Swapping residues in an antibody Fv against a winged helix-turn-helix regulator

The target is a winged helix-turn-helix transcriptional regulator from Micromonosporaceae.

Target sequence: MDFDTLRDIDKMFARRWDVFVVACLSEQESLRFNQLAHVVSEHSRNRIADSTLNRVKDRLMRAGLVSQDTQDDGHPAYSLTDAGKAQARFIRALTEAVNDSEEVAEGDVPDRDETNPESNKDDRPPQAA

Starting Fv, numbered sequentially along each chain: VH: QVQLKQSDAELVKPGASVKISCKASGYTFTNSYIHWVKQKPEQGLDWIGYIDPSDGNTKYNEKFKDKVTLTADKSSSTASMHLNSLTSEDSAVYFCKRNQGSQFYWGQGTTLTVSS VL: DILMTQSHKFMSTSVGDRVSITCKASQDILDSLAWYQQKPGRSPKVLIYSASNRYTGVPDRFTGSGSGTDFTLTISNVQSEDLTDYFCQQDLSPPTTFGVGTKLELK

All structures and binding outcomes here are computed, and none has been measured.

The first mutant is heavy-chain Gly101→Leu in CDR-H3, where the glycine backbone hydrogen-bonds to target Gln71. Against the starting design, it computes as flat for binding. Leucine rests against target Asp69 and Gln71, and hydrogen bonds appear nearby, but the original backbone bond goes. That looks like an even trade, and glycine stays.

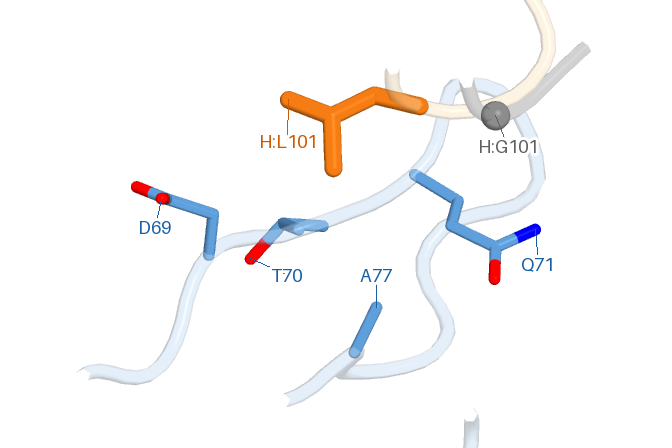
Heavy-chain Gly101→Leu near target Asp69 and Gln71, with the old side chain gray, the new one orange and target residues blue. Only one of the repeated predictions is pictured each time, with dashes for its possible hydrogen bonds; the text counts only contacts that most of the models share.

Next is heavy-chain Ser32→Arg + light-chain Leu92→His. The serine, in CDR-H1, only grazes target Glu29. The leucine, in CDR-L3, lies against target Gln35 and Val39 and bonds to Gln28 through its backbone. With these swaps, the Fv is predicted to bind far worse, so both are dropped. The model cannot place the complex reliably. Polar histidine may suit the valine poorly, or arginine may be too long, but the two can't be separated.

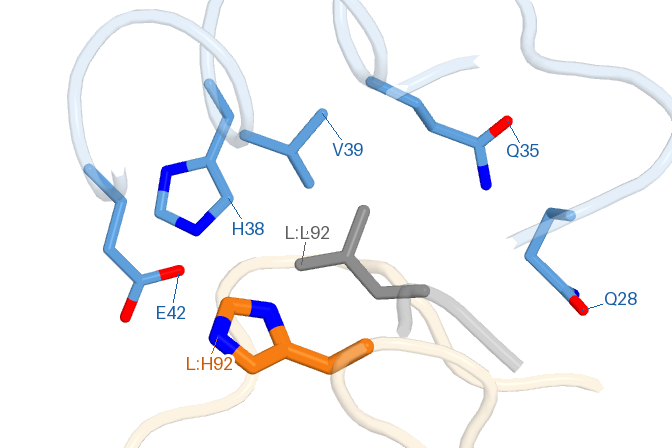
Light-chain Leu92→His with target Gln28, Gln35 and Val39.

Light-chain Ser93→Asp changes a CDR-L3 residue that just brushes target Gln28. The predicted effect on binding is neutral. Aspartate hydrogen-bonds to target His43, but heavy-chain Asp55 loses its salt bridge to target Arg89 and heavy-chain Gly101 loses its backbone bond. Gain and losses may cancel, and serine stays.

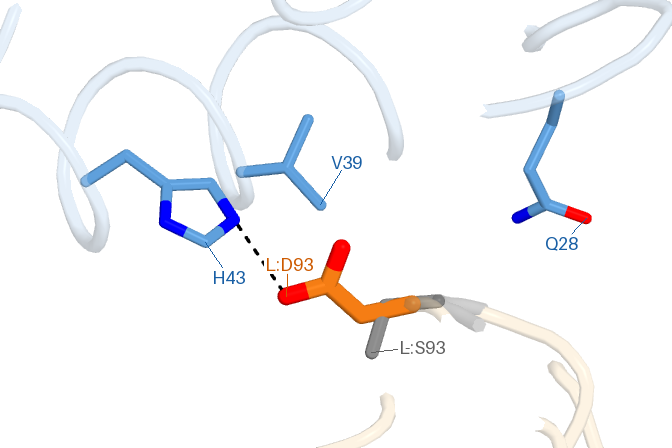
Light-chain Ser93→Asp with target Gln28, Val39 and His43.

Heavy-chain Ser32→His returns to the serine at the edge of target Glu29. Computed against the starting design, it is positive for binding and becomes the best design so far. Histidine hydrogen-bonds to Glu29, probably because its ring carries a donor farther out than serine can. That seems to outweigh losing the heavy-chain Gly101 backbone bond.

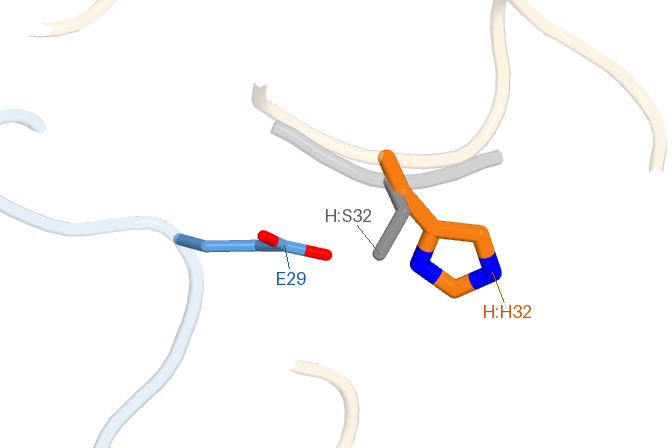
Heavy-chain Ser32→His beside target Glu29.

Heavy-chain Gln100→Leu alters a CDR-H3 residue with no consistent target contact at this stage. The mutant is expected to bind about as well as the best design so far. Leucine leans on target Glu29, but a greasy side chain probably gains little from a charged partner. Glutamine stays.

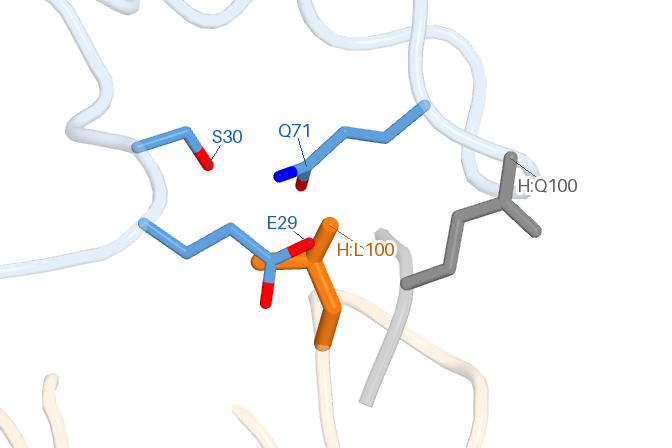
Heavy-chain Gln100→Leu with target Glu29, Ser30 and Gln71.

Now take heavy-chain Tyr33→Trp + Ser102→Gly. The CDR-H1 tyrosine sits against target Gln28 and Glu29, with a backbone hydrogen bond to the latter, while the CDR-H3 serine by now only skims target Asp72 and Asp73. The modelled effect on binding is positive, and this becomes the best design so far. Tryptophan keeps the tyrosine's contacts and extends to target Glu27, while glycine hardly meets the target. Heavy-chain Lys59 also settles against Glu27 and heavy-chain Asn57 bonds to target Arg92, though light-chain Pro94 leaves target Gln28. Wider coverage by the larger ring is a plausible reason, but neither swap is tested alone.

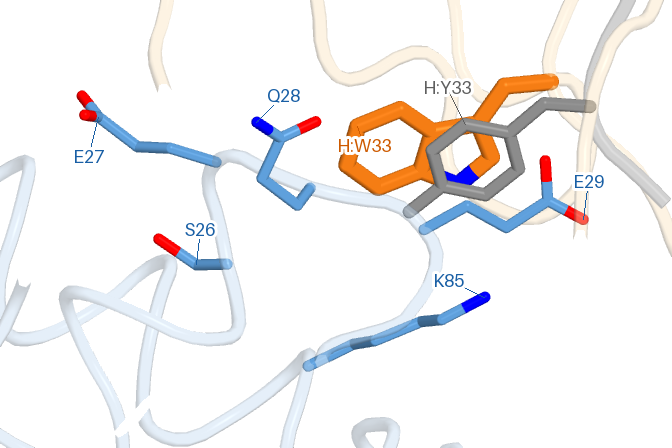
Heavy-chain Tyr33→Trp with target Glu27, Gln28 and Glu29.

In heavy-chain Asn99→Ala + light-chain Ser93→Phe, the CDR-H3 asparagine has no lasting contact and the serine grazes target Gln28. Against the best design so far, the pair computes as flat and is not kept. Alanine finds no partner either. Phenylalanine lies across target His38, Val39 and Glu42, while heavy-chain Tyr50 slips off target Glu27, which may offset the added surface.

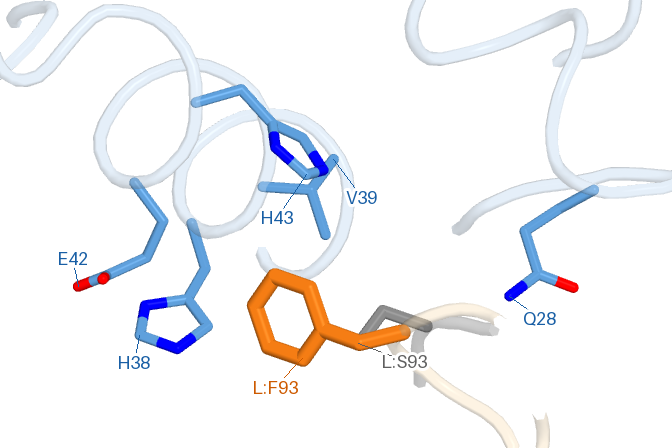
Light-chain Ser93→Phe with target His38, Val39 and Glu42.

Heavy-chain Asn99→Ala + light-chain Pro94→Lys pairs the same contact-free asparagine with a CDR-L3 proline that rests on target Glu27. This mutant is predicted to bind about equally well, and neither swap is kept. Alanine again makes no steady contact, and lysine hydrogen-bonds to target Gln28 and the Glu27 backbone. Those bonds may only repay the loss of proline's fit and rigidity.

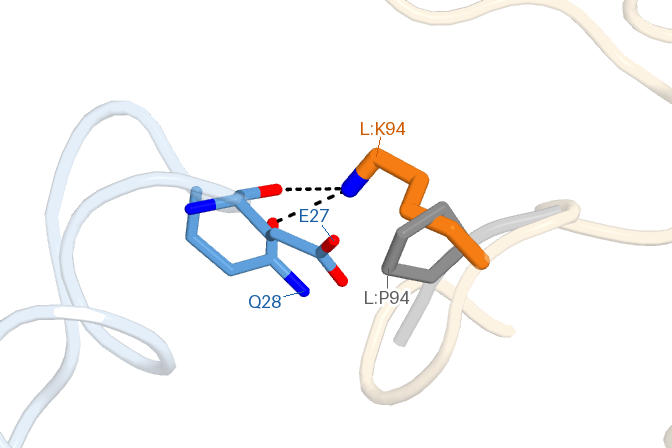
Light-chain Pro94→Lys with target Glu27 and Gln28.

Next comes heavy-chain Asp52→Glu + light-chain Tyr49→Arg. The CDR-H2 aspartate forms a salt bridge with target Lys85, and the framework tyrosine has no regular partner on the target. The predicted effect is negative, so both are dropped. Glutamate keeps the bridge, and arginine only brushes target Asp72 and Asp73. However, heavy-chain Tyr50, Ser54 and Asn57 lose contacts with target Glu27, Lys85 and Arg92, respectively. The longer acid may unsettle CDR-H2, though arginine could share the blame.

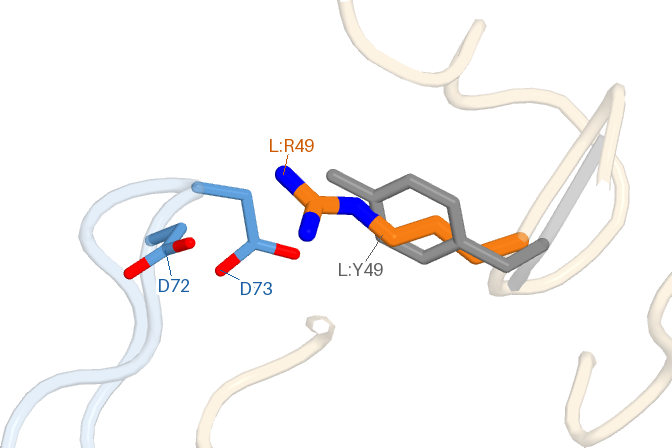
Light-chain Tyr49→Arg near target Asp72 and Asp73.

Light-chain Leu30→Gln + Tyr49→Leu changes that tyrosine again, along with a CDR-L1 leucine nestled against Asn34, Gln35 and His38 on a target helix. The computed outcome is strongly negative for binding, and the pair is discarded. Glutamine still touches Asn34 and His38 and bonds to the Asn34 backbone, but it loses Gln35. The new leucine at 49 stays clear of the target. Losing a snug nonpolar fit at 30 is the likelier cause, although a framework effect is possible.

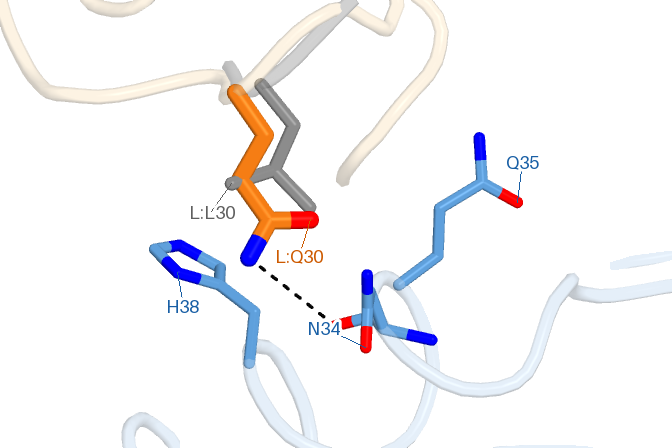
Light-chain Leu30→Gln with target Asn34, Gln35 and His38.

Heavy-chain Trp33→His + Asp52→Asn replaces the ring covering target Glu27 through Glu29 and the acid paired with target Lys85. With both swaps, the Fv is expected to bind worse, so neither stays. Histidine holds Gln28 and Glu29 but misses Glu27, and uncharged asparagine scarcely meets Lys85. The smaller ring, the lost salt bridge or both could be responsible, and small gains at heavy-chain Tyr50 and light-chain Pro94 apparently don't compensate.

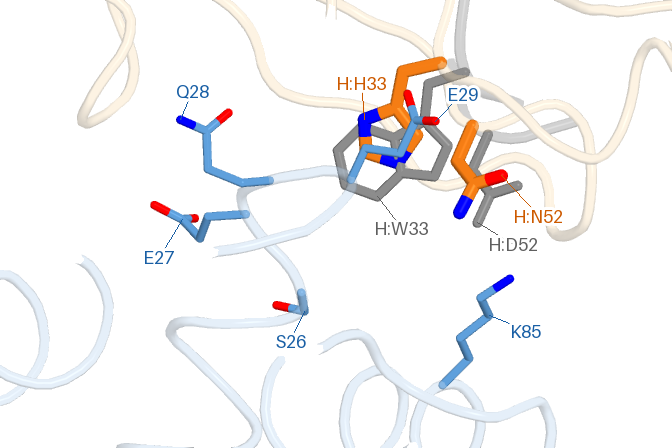
Heavy-chain Trp33→His + Asp52→Asn with target Glu27, Gln28, Glu29 and Lys85.

In heavy-chain Tyr50→Lys + light-chain Tyr49→Ile, the CDR-H2 tyrosine bonds to the target Ser26 backbone and lies against Glu27, while the framework tyrosine makes no steady contact. The modelled effect is neutral, and both tyrosines stay. Lysine bonds to target Gln28 and the Glu27 backbone, perhaps balancing two costs: heavy-chain Trp33 leaves Glu27, and heavy-chain Lys59 ends up near the like-charged target Arg92. Isoleucine finds no partner. Its apparent tolerance at 49 adds to the suspicion that light-chain Leu30→Gln caused the earlier large drop.

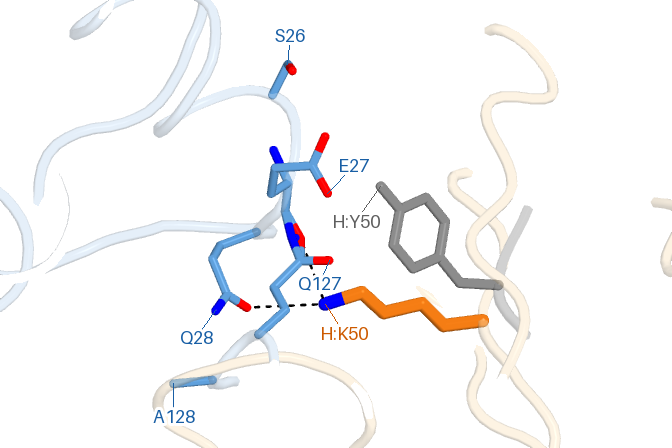
Heavy-chain Tyr50→Lys with target Ser26, Glu27 and Gln28.

For heavy-chain Gln100→His + light-chain Ser93→Phe, the glutamine now touches target Glu29 and hydrogen-bonds to Ser30, and the serine still grazes target Gln28. Against the best design so far, the prediction is flat, so the pair is not kept. Histidine touches Glu29 and Ser30 without the hydrogen bond, and phenylalanine again covers target His38, Val39 and Glu42. Heavy-chain Thr58 gains a backbone bond to target Arg92 as heavy-chain Tyr50 leaves Glu27, which looks like another even exchange.

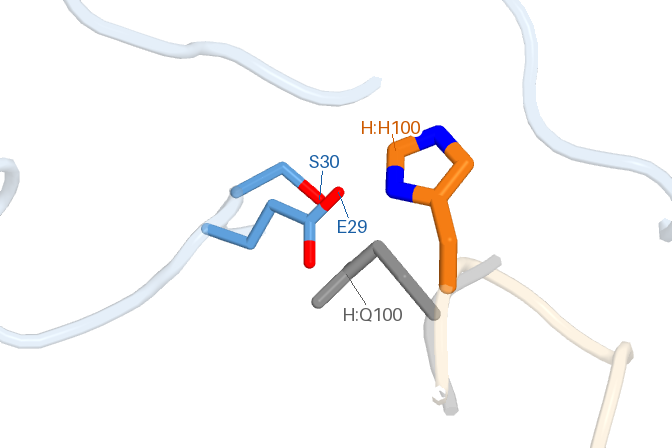
Heavy-chain Gln100→His with target Glu29 and Ser30.

Heavy-chain Trp33→Gln + Gly102→Lys changes the ring spanning target Glu27 through Glu29 and a glycine that skims target Asp72. This mutant is predicted to bind worse and is dropped. Lysine reaches target Gln71 and forms a salt bridge with Asp73, but glutamine keeps only Glu29, and heavy-chain Tyr50 loses Glu27. Both mutants that shrink Trp33 fare worse, which suggests the large ring matters, though each carries a second swap.

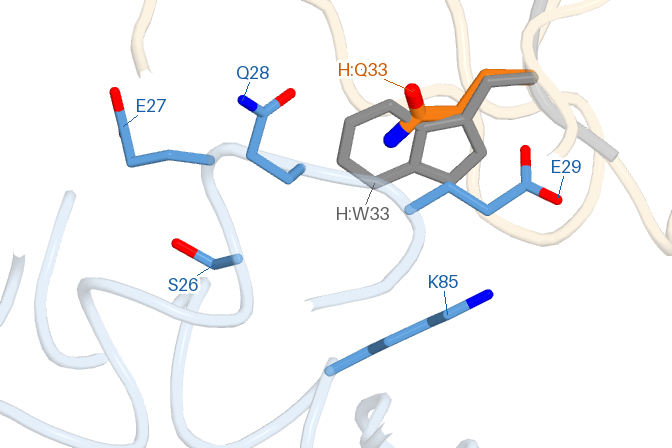
Heavy-chain Trp33→Gln with target Glu27, Gln28 and Glu29.

The best design overall carries heavy-chain Ser32→His + Tyr33→Trp + Ser102→Gly. It is predicted to bind better than the starting design, and its interface is modelled with confidence.

Final sequence: VH: QVQLKQSDAELVKPGASVKISCKASGYTFTNHWIHWVKQKPEQGLDWIGYIDPSDGNTKYNEKFKDKVTLTADKSSSTASMHLNSLTSEDSAVYFCKRNQGGQFYWGQGTTLTVSS VL: DILMTQSHKFMSTSVGDRVSITCKASQDILDSLAWYQQKPGRSPKVLIYSASNRYTGVPDRFTGSGSGTDFTLTISNVQSEDLTDYFCQQDLSPPTTFGVGTKLELK

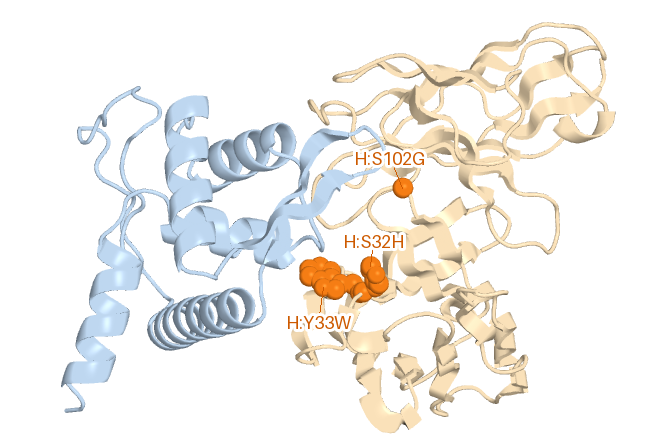
The final complex, with the target pale blue, the binder pale orange and side chains that differ from the start as orange spheres.

For this target, the predictions favor covering the stretch from Glu27 to Ser30. The clearest evidence is for histidine at heavy-chain 32, hydrogen-bonded to target Glu29, with a broad aromatic ring at heavy-chain 33 beside it. They also favor keeping light-chain Leu30 and Leu92 against the target helix running from Asn34 to Val39. Charged partners complete the modelled interface: heavy-chain Asp52, Asp55 and Lys59 meet target Lys85, Arg89 and Glu27, and light-chain Asp31 meets target Arg32.

On the evidence of paired swaps, the predictions argue against polar replacements for those leucines, a smaller residue at heavy-chain 33, and lengthening or neutralizing heavy-chain Asp52. Arginine at heavy-chain 32 is also suspect. New contacts at heavy-chain 100 and 101 or light-chain 93 and 94 bring no clear predicted gain, so an extra contact is worth judging alongside whatever it displaces.